# Mutating a nanobody against a DUF4351 domain-containing protein

The target is a DUF4351 domain-containing protein from Thermotogota.

Target sequence: MTLAKRLIDRGMKKGLEMGKADVIWKQMIKKFPNLQAAYLDKLKQLDEIRLDILALELLDIQSEEELKNHLPM

Starting nanobody, numbered sequentially along the chain: QVKLEESGGGLVQAGRSLRLSCAASEHISSFRWMGWFRQAPGKERESVAVIFTVVGGISYADSVKGRFTISRDNAKKTLYLQMNSLKPEDTAVYYCAARSRRNPHYESWGQGTQVTVSS

A model of the two together, with the target as the first chain:
């Protein structure tokens, strides 16, 4: 794999992760309208698997305390 | 309270295989998700592979795709991680973790099993 292809693949992966975090953020604030902006920064620190876990569990999360258990706090 | 116990770690040469086991005190269907995580010295804990029980499906970290396989035996209440083509970079303490459907506020974690891959 060439250096150029590695850089392109890395950029596409990062773009997909950023888009996933943005969608999750919109769902988070729809569910918890008073969330502090700092939660977005914490959300963006999650790896792909942790984002997948949160995306799939978000429907069942019932409190801000439970949400914080998914974030690096 | 869910109890998780890992086993199967050890010292292996690069290129070889290991299978980790995680014995659970409940059926795996009672979790929202169950999976494997690892922490190398001086690094933050990272996700390796997770099974989702609510919607189904499996996710792997890019660094292990094609080499590691997560699987389960529901009758034995056991989660497995088959680790093939091991690399020195896979050296870490491996943890089994799960989130219960009954008590979703807490993740349950095992005590970890050491995997050391020598070149």
């Amino acid at each position: 794999m060439t250096l150029a292809k590695r850089l392109i693949d890395r950029g596409m992966k990062k773009g997909l992760e950023m888009g996933k975090a943005d969608v999750i953020w919109k769902q988070m604030i729809k569910k918890f309208p008073n969330l502090q902006a700092a939660y977005l920064d914490k959300l963006k620190q999650l790896d792909e698997i942790r984002l997948d876990i949160l995306a799939l569990e978000l429907l069942d999360i019932q409190s801000e305390e439970e949400l914080k258990n998914h974030l690096p706090m | 309270q869910v109890k998780l116990e890992e086993s199967g770690g050890g010292l292996v040469q690069a290129g070889r295989s290991l299978r980790l086991s995680c014995a659970a005190s409940e059926h795996i269907s009672s979790f929202r998700w169950m999976g494997w995580f690892r922490q190398a010295p001086g690094k933050e804990r990272e996700s390796v592979a997770v099974i989702f029980t609510v919607v189904g499906g499996i996710s792997y970290a890019d660094s292990v795709k094609g080499r590691f396989t997560i699987s389960r035996d529901n009758a034995k209440k056991t989660l497995y991680l088959q680790m093939n083509s091991l690399k020195p970079e896979d050296t870490a303490v491996y943890y089994c973790a799960a989130r219960s459907r009954r008590n979703p506020h807490y993740e349950s974690w095992g005590q970890g099993t050491q995997v050391t891959v020598s070149s």

Every structure and binding outcome here is a computed prediction, not a measurement.

## Val50 to Asp and Ser59 to Asn

In the binder's CDR2, Val50 rests against target Ile49, and Ser59 hydrogen-bonds to target Asp52. The predicted call on this pair of mutations is much weaker binding.

The mutant cannot be placed reliably on the target. A carboxylate beside an isoleucine is plausibly costly, but the blame cannot be divided between the mutations.

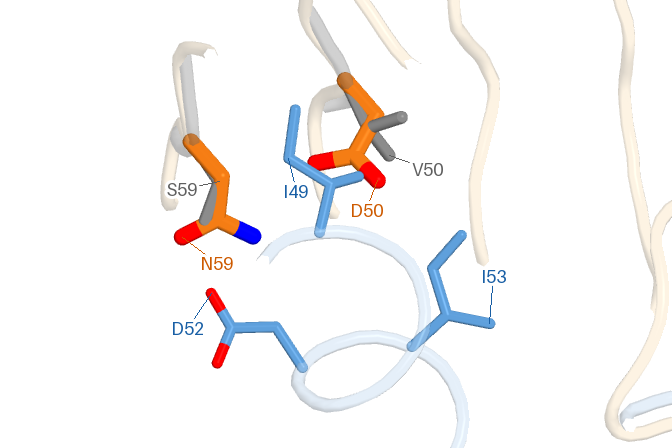
Val50 to Asp and Ser59 to Asn, overlaid on the parent's pose near target Ile49, Asp52 and Ile53, with old side chains gray, new ones orange and target residues blue. Each close-up shows one of several predicted models, with close polar atoms joined by dashes; the text counts only contacts that most of the models share.

## Arg99 to Lys

Arg99, in CDR3, forms a salt bridge with target Glu57 and leans on target His70. The binder is changed to lysine here, and what follows is a predicted impairment of binding.

No dependable pose emerges to explain why. Lysine keeps the positive charge, so charge alone does not appear sufficient.

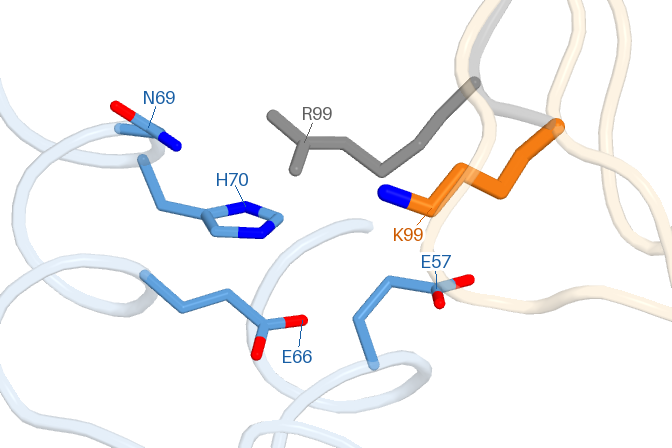
Arg99 to Lys, with target Glu57, Glu66, Asn69 and His70.

## Val55 to Leu and Glu107 to Tyr

Val55 of CDR2 contacts target Leu56, while Glu107 of CDR3 only grazes target Asn69. Together, the mutations probably impair binding.

Leu55 finds no stable partner, and Tyr107 still only brushes Asn69. The lost hydrophobic contact may matter, though neither mutation is tested alone.

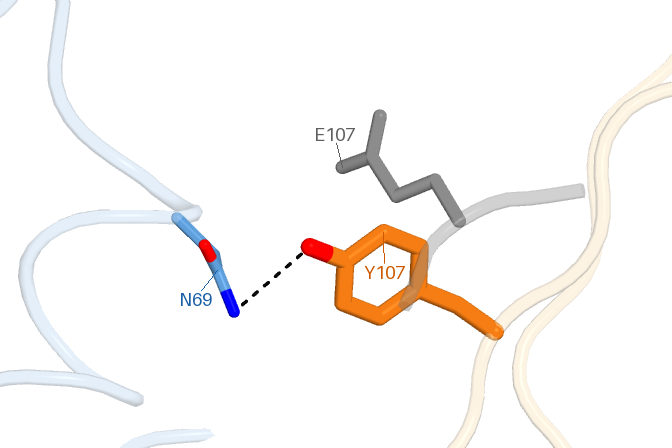
Glu107 to Tyr, with target Asn69.

## Asn103 to Ser

Asn103 lies in CDR3 and has no lasting contact with the target. In silico, serine here should raise affinity.

Ser103 makes no lasting contact either, and binder His105 loses its packing against target Glu66, so the contacts do not explain the gain. This mutant becomes the parent.

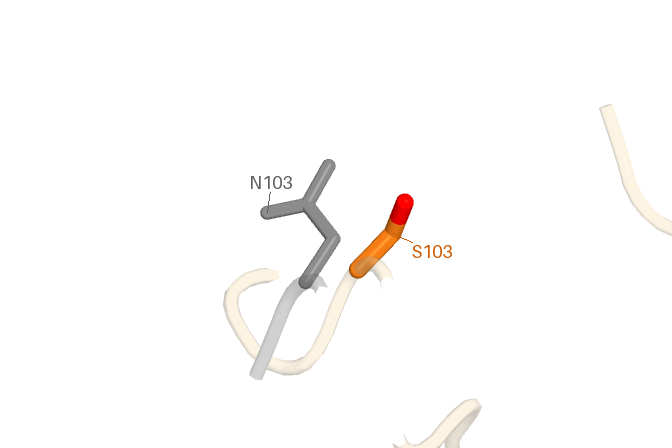
Asn103 to Ser, with no target residue close enough to draw.

## Arg99 to Met

In this parent, Arg99 pairs with target Glu57, touches target His70 and sits near the like-charged target Arg50. The methionine mutant should bind about as well as the parent.

Met99 still lies against Glu57, as binder Arg32 now does, while binder Trp33 loses its hydrogen bond to that glutamate. Relief from repulsion may offset the lost interactions, which would help explain why neutral methionine fares better than lysine. The parent keeps Arg99.

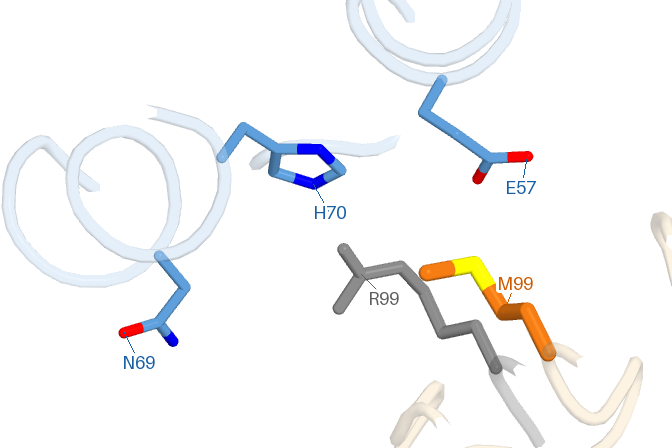
Arg99 to Met, with target Glu57, Asn69 and His70.

## Phe52 to Asn

The CDR2 residue Phe52 covers Asp52, Ile53 and Leu56 on a target helix. The asparagine form is predicted to grip the target far less tightly.

Asn52 reaches only Leu56, and the binder's framework Ser47 loses its backbone hydrogen bond to target Asp47. Binder Trp33 and Val50 pick up contacts on the helix, but these apparently cannot replace a broad nonpolar ring.

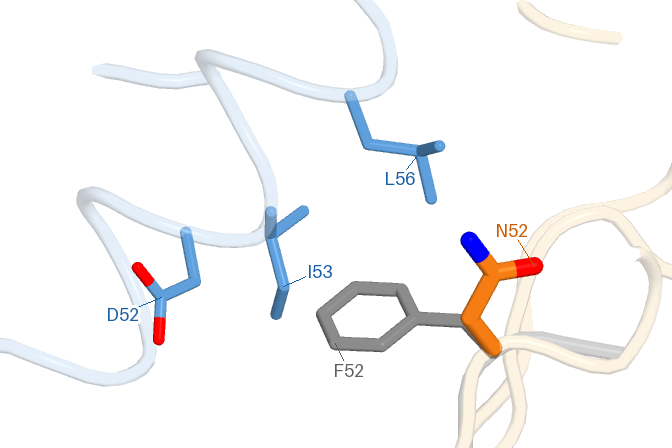
Phe52 to Asn, with target Asp52, Ile53 and Leu56.

## Pro104 to Gly and His105 to Trp

In CDR3, Pro104 makes no persistent target contact, and His105 skims target Glu66 and Asn69. The predicted call for the double mutant is enhanced binding.

Trp105 spreads across target Glu57, Asp60, Ile61, Glu66, Asn69 and His70, and hydrogen-bonds to Glu66. Gly104 grazes Asn69, and binder Arg99 gains a hydrogen bond to that residue's backbone. The large indole plausibly fills this patch while glycine frees the loop, though this mutant cannot separate their effects. Both join Ser103 in the new parent.

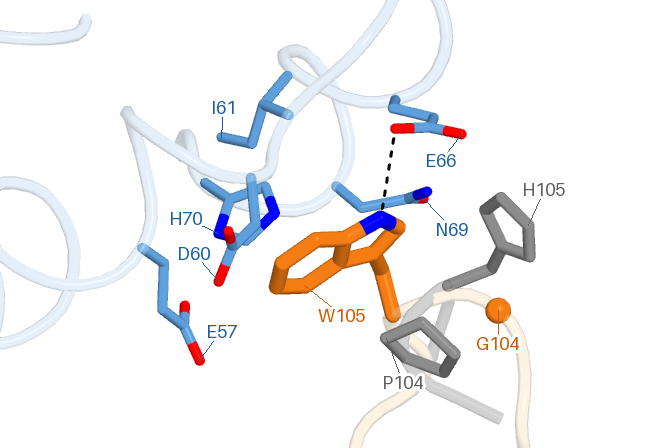
Pro104 to Gly and His105 to Trp, with target Glu57, Asp60, Ile61, Glu66, Asn69 and His70.

## Val50 to Leu

Binder Val50 sits against target Ile49. It is changed to the slightly larger leucine, and the predicted result is a severe impairment of binding.

Leu50 touches both Ile49 and target Ile53, but binder Arg99 loses its bond to the target Asn69 backbone. The extra bulk may shift the binder's seating, so added hydrophobic contact need not help.

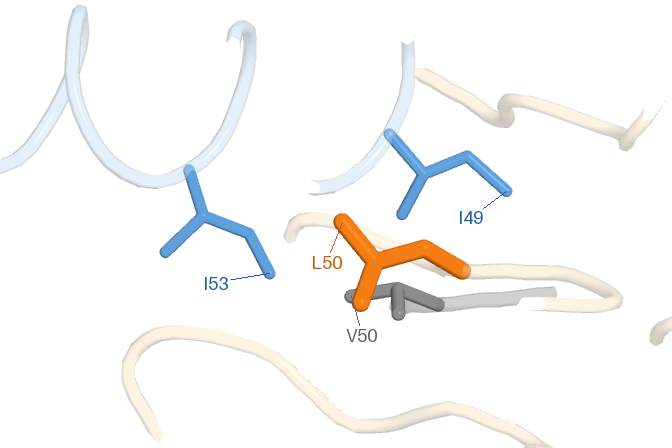
Val50 to Leu, with target Ile49 and Ile53.

## Phe52 to Asn and Trp105 to Arg

Binder Phe52 lies across target Asp52, Ile53 and Leu56, and Trp105 spans the patch from target Glu57 to His70. Replacing both probably impairs binding greatly.

Asn52 retains only Leu56 and Arg105 only Glu66, while binder Val55 slips off Leu56. Asn52 was already very costly in an earlier parent, so the share due to arginine is unknown.

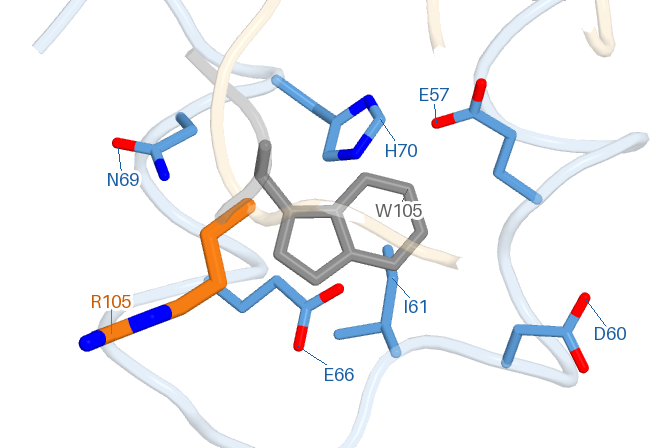
Trp105 to Arg, with target Glu57, Asp60, Ile61, Glu66, Asn69 and His70.

## Phe52 to Gly

This mutation removes the ring that meets target Asp52, Ile53 and Leu56. In silico, it should lower affinity.

Gly52 scarcely reaches Leu56, and the backbone hydrogen bond from binder Ser47 to target Asp47 disappears. Lost nonpolar cover is again the likely cause. Glycine costs less than asparagine did in an earlier parent, perhaps because it puts no polar side chain against the helix.

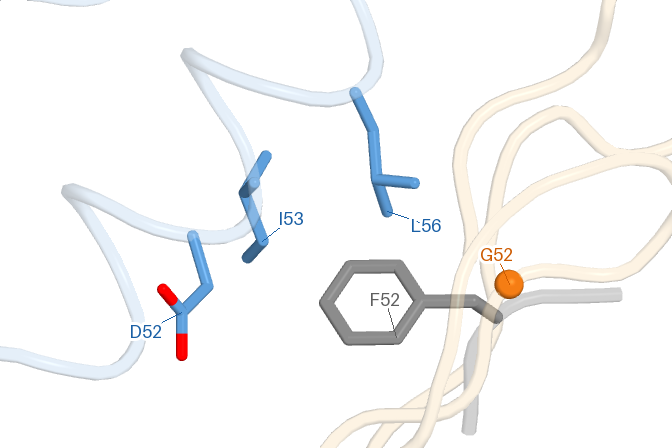
Phe52 to Gly, with target Asp52, Ile53 and Leu56.

## Glu107 to Gln

In the current parent, binder Glu107 forms a salt bridge with target Arg50. The glutamine mutant should bind far less tightly than the parent.

Gln107 holds no steady contact, and binder Arg99 loses its hydrogen bonds to target Asn69 and His70. Since glutamine is nearly the same shape, the negative charge probably helps anchor CDR3.

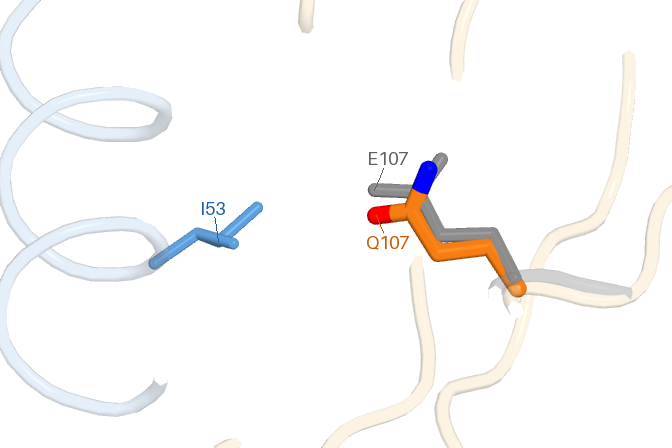
Glu107 to Gln, with the parent overlaid on the mutant's pose and target Ile53 drawn.

## Trp105 to Asn

Binder Trp105 covers its broad patch and hydrogen-bonds to target Glu66. The asparagine form is modelled as gripping the target much less tightly.

Asn105 keeps both the contact and the hydrogen bond with Glu66, but loses the rest of the patch. With Gly104 unchanged, this isolates the tryptophan and suggests that its hydrogen bond alone is not enough.

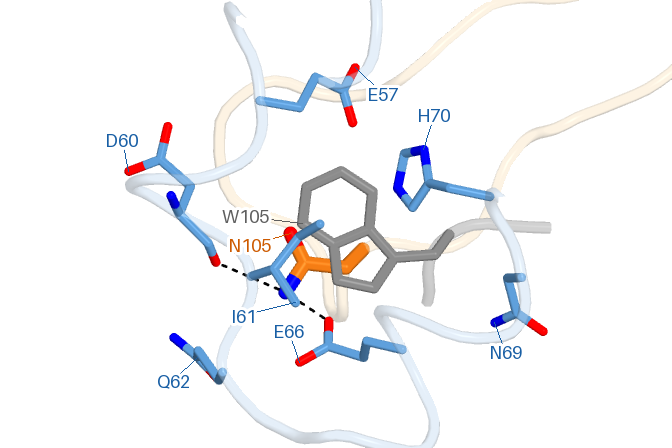
Trp105 to Asn, with target Glu57, Asp60, Ile61, Gln62, Glu66, Asn69 and His70.

## Trp105 to Leu

Leucine replaces the indole that lies against target Ile61 and its polar neighbours. The predicted call is sharply reduced binding.

The mutant has no trustworthy pose from which to read contacts. Hydrophobicity alone seems insufficient, perhaps because leucine is smaller, is not flat and has no side-chain hydrogen-bond donor.

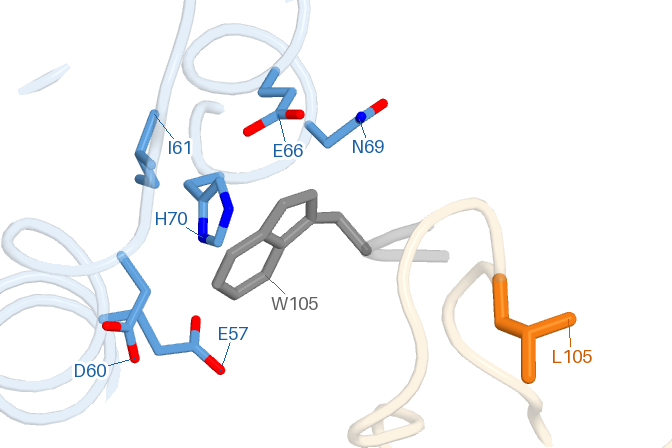
Trp105 to Leu, overlaid on the parent's pose with target Glu57, Asp60, Ile61, Glu66, Asn69 and His70.

## Trp105 to Thr and Glu107 to Asp

Binder Trp105 fills the patch around target Glu66, and Glu107 pairs with target Arg50. Both are shortened, and a large impairment of binding is predicted to follow.

Asp107 preserves the salt bridge and binder Tyr106 meets target Asn69, but Thr105 makes no stable contact. The missing indole is the likelier cause, although Asp107 is not tested alone.

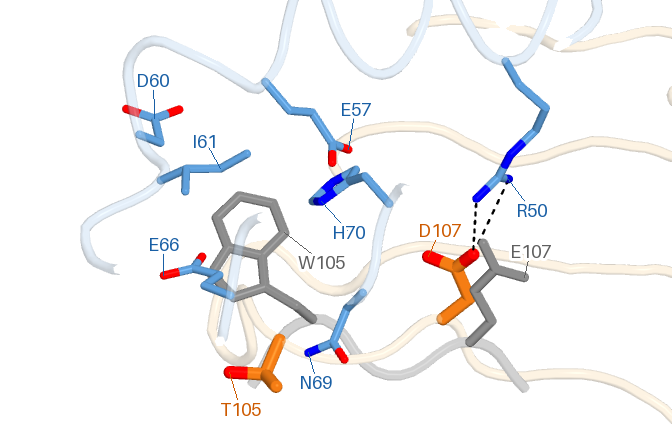
Trp105 to Thr and Glu107 to Asp, with target Arg50, Glu57, Asp60, Ile61, Glu66, Asn69 and His70.

## Arg99 to Leu and Glu107 to Phe

Binder Arg99 pairs with target Glu57 and hydrogen-bonds to target Asn69 and His70, while Glu107 pairs with target Arg50. These hydrophobic replacements probably weaken binding a great deal.

Leu99 merely touches Glu57, Phe107 rests on His70, and binder Trp105 loses target Glu57 and Asp60. Given the glutamine result, losing the charge at 107 could suffice, so the role of Leu99 is uncertain.

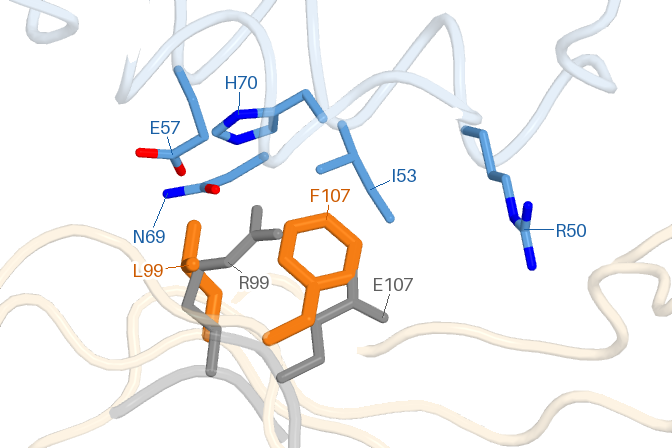
Arg99 to Leu and Glu107 to Phe, with target Arg50, Ile53, Glu57, Asn69 and His70.

## Trp105 to Asp

The target surface under binder Trp105 includes the acidic Glu57, Asp60 and Glu66. In silico, aspartate here should lower affinity.

Asp105 forms no lasting contact, and binder Arg99 loses its bonds to target Asn69 and His70. A short acid seems a poor match for a wide acidic patch, though the contacts do not explain why it costs less than asparagine or leucine.

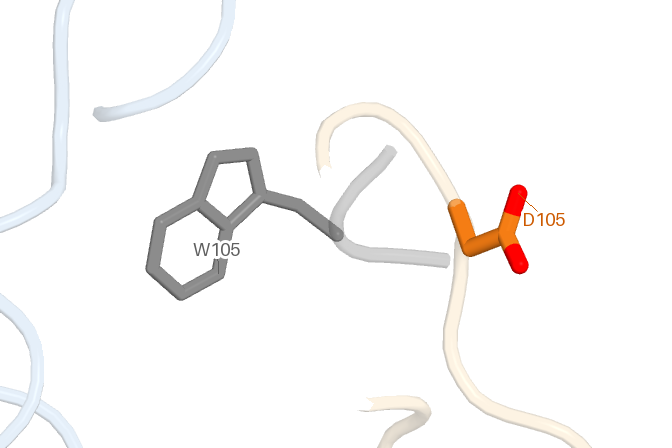
Trp105 to Asp, with the parent overlaid on the mutant's pose and no target residue close enough to draw.

## Val55 to Phe and Trp105 to Tyr

Binder Val55 touches target Leu56, and Trp105 reaches from target Glu57 to His70. This mutant should bind far less tightly than the parent.

Phe55 keeps Leu56, but Tyr105 contacts only target Glu66 and Asn69, without the hydrogen bond. A smaller ring may be unable to span the patch, though Phe55 could also contribute.

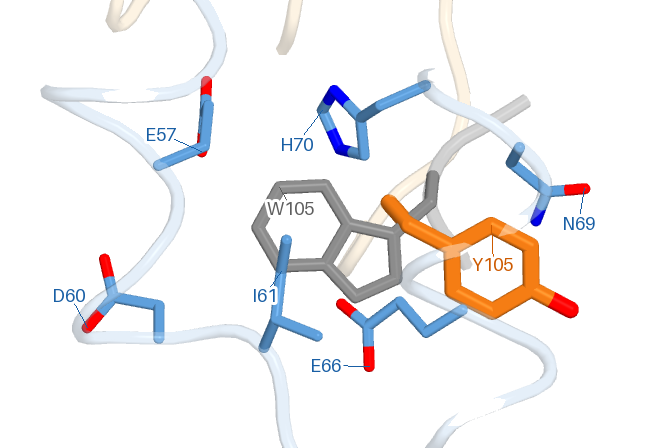
Trp105 to Tyr, with target Glu57, Asp60, Ile61, Glu66, Asn69 and His70.

## Tyr106 to Thr

Tyr106, in CDR3, has no stable contact with the target. The threonine form is expected to grip the target about as tightly as the parent.

Thr106 also stays clear, and binder Trp105 loses its contact with target Asn69 at little apparent cost. This side chain probably contributes little, and the parent keeps Tyr106.

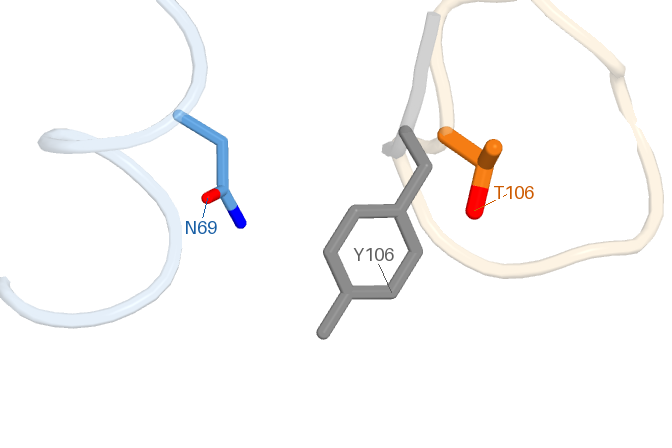
Tyr106 to Thr, with target Asn69.

## What this target wants from a binder

The best design carries Asn103 to Ser, Pro104 to Gly and His105 to Trp. It is predicted to bind far better than the starting nanobody, with moderate confidence in the modelled interface.

Final sequence: QVKLEESGGGLVQAGRSLRLSCAASEHISSFRWMGWFRQAPGKERESVAVIFTVVGGISYADSVKGRFTISRDNAKKTLYLQMNSLKPEDTAVYYCAARSRRSGWYESWGQGTQVTVSS

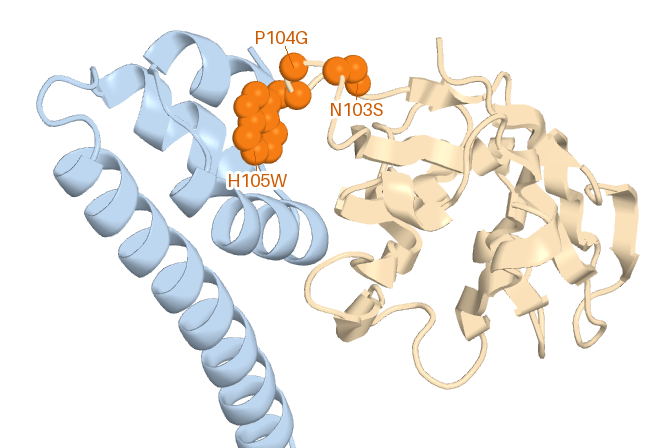
The whole final complex, with the target pale blue, the binder pale orange and the side chains that differ from the start as orange spheres.

The predictions favor close-fitting nonpolar side chains along the target helix bearing Ile49, Ile53 and Leu56: a compact valine at binder position 50 and a phenylalanine at 52. Val55 is retained, though it is never changed alone. Around this core, binder Arg32, Trp33, Ser47, Ser59 and Asp62 make polar contacts with target Asp60, Glu57, Asp47, Asp52 and Lys13 respectively, but their individual worth is untested.

In CDR3, the predictions favor tryptophan at 105, preceded by Ser103 and Gly104, and a negative charge at 107 facing target Arg50. Arginine suits position 99, although methionine does about as well in an earlier parent, and position 106 tolerates threonine.

The changes to avoid, by these predictions, are extra bulk at binder position 50, loss of the ring at 52, lysine at 99, a smaller side chain at 105 and a neutral one at 107.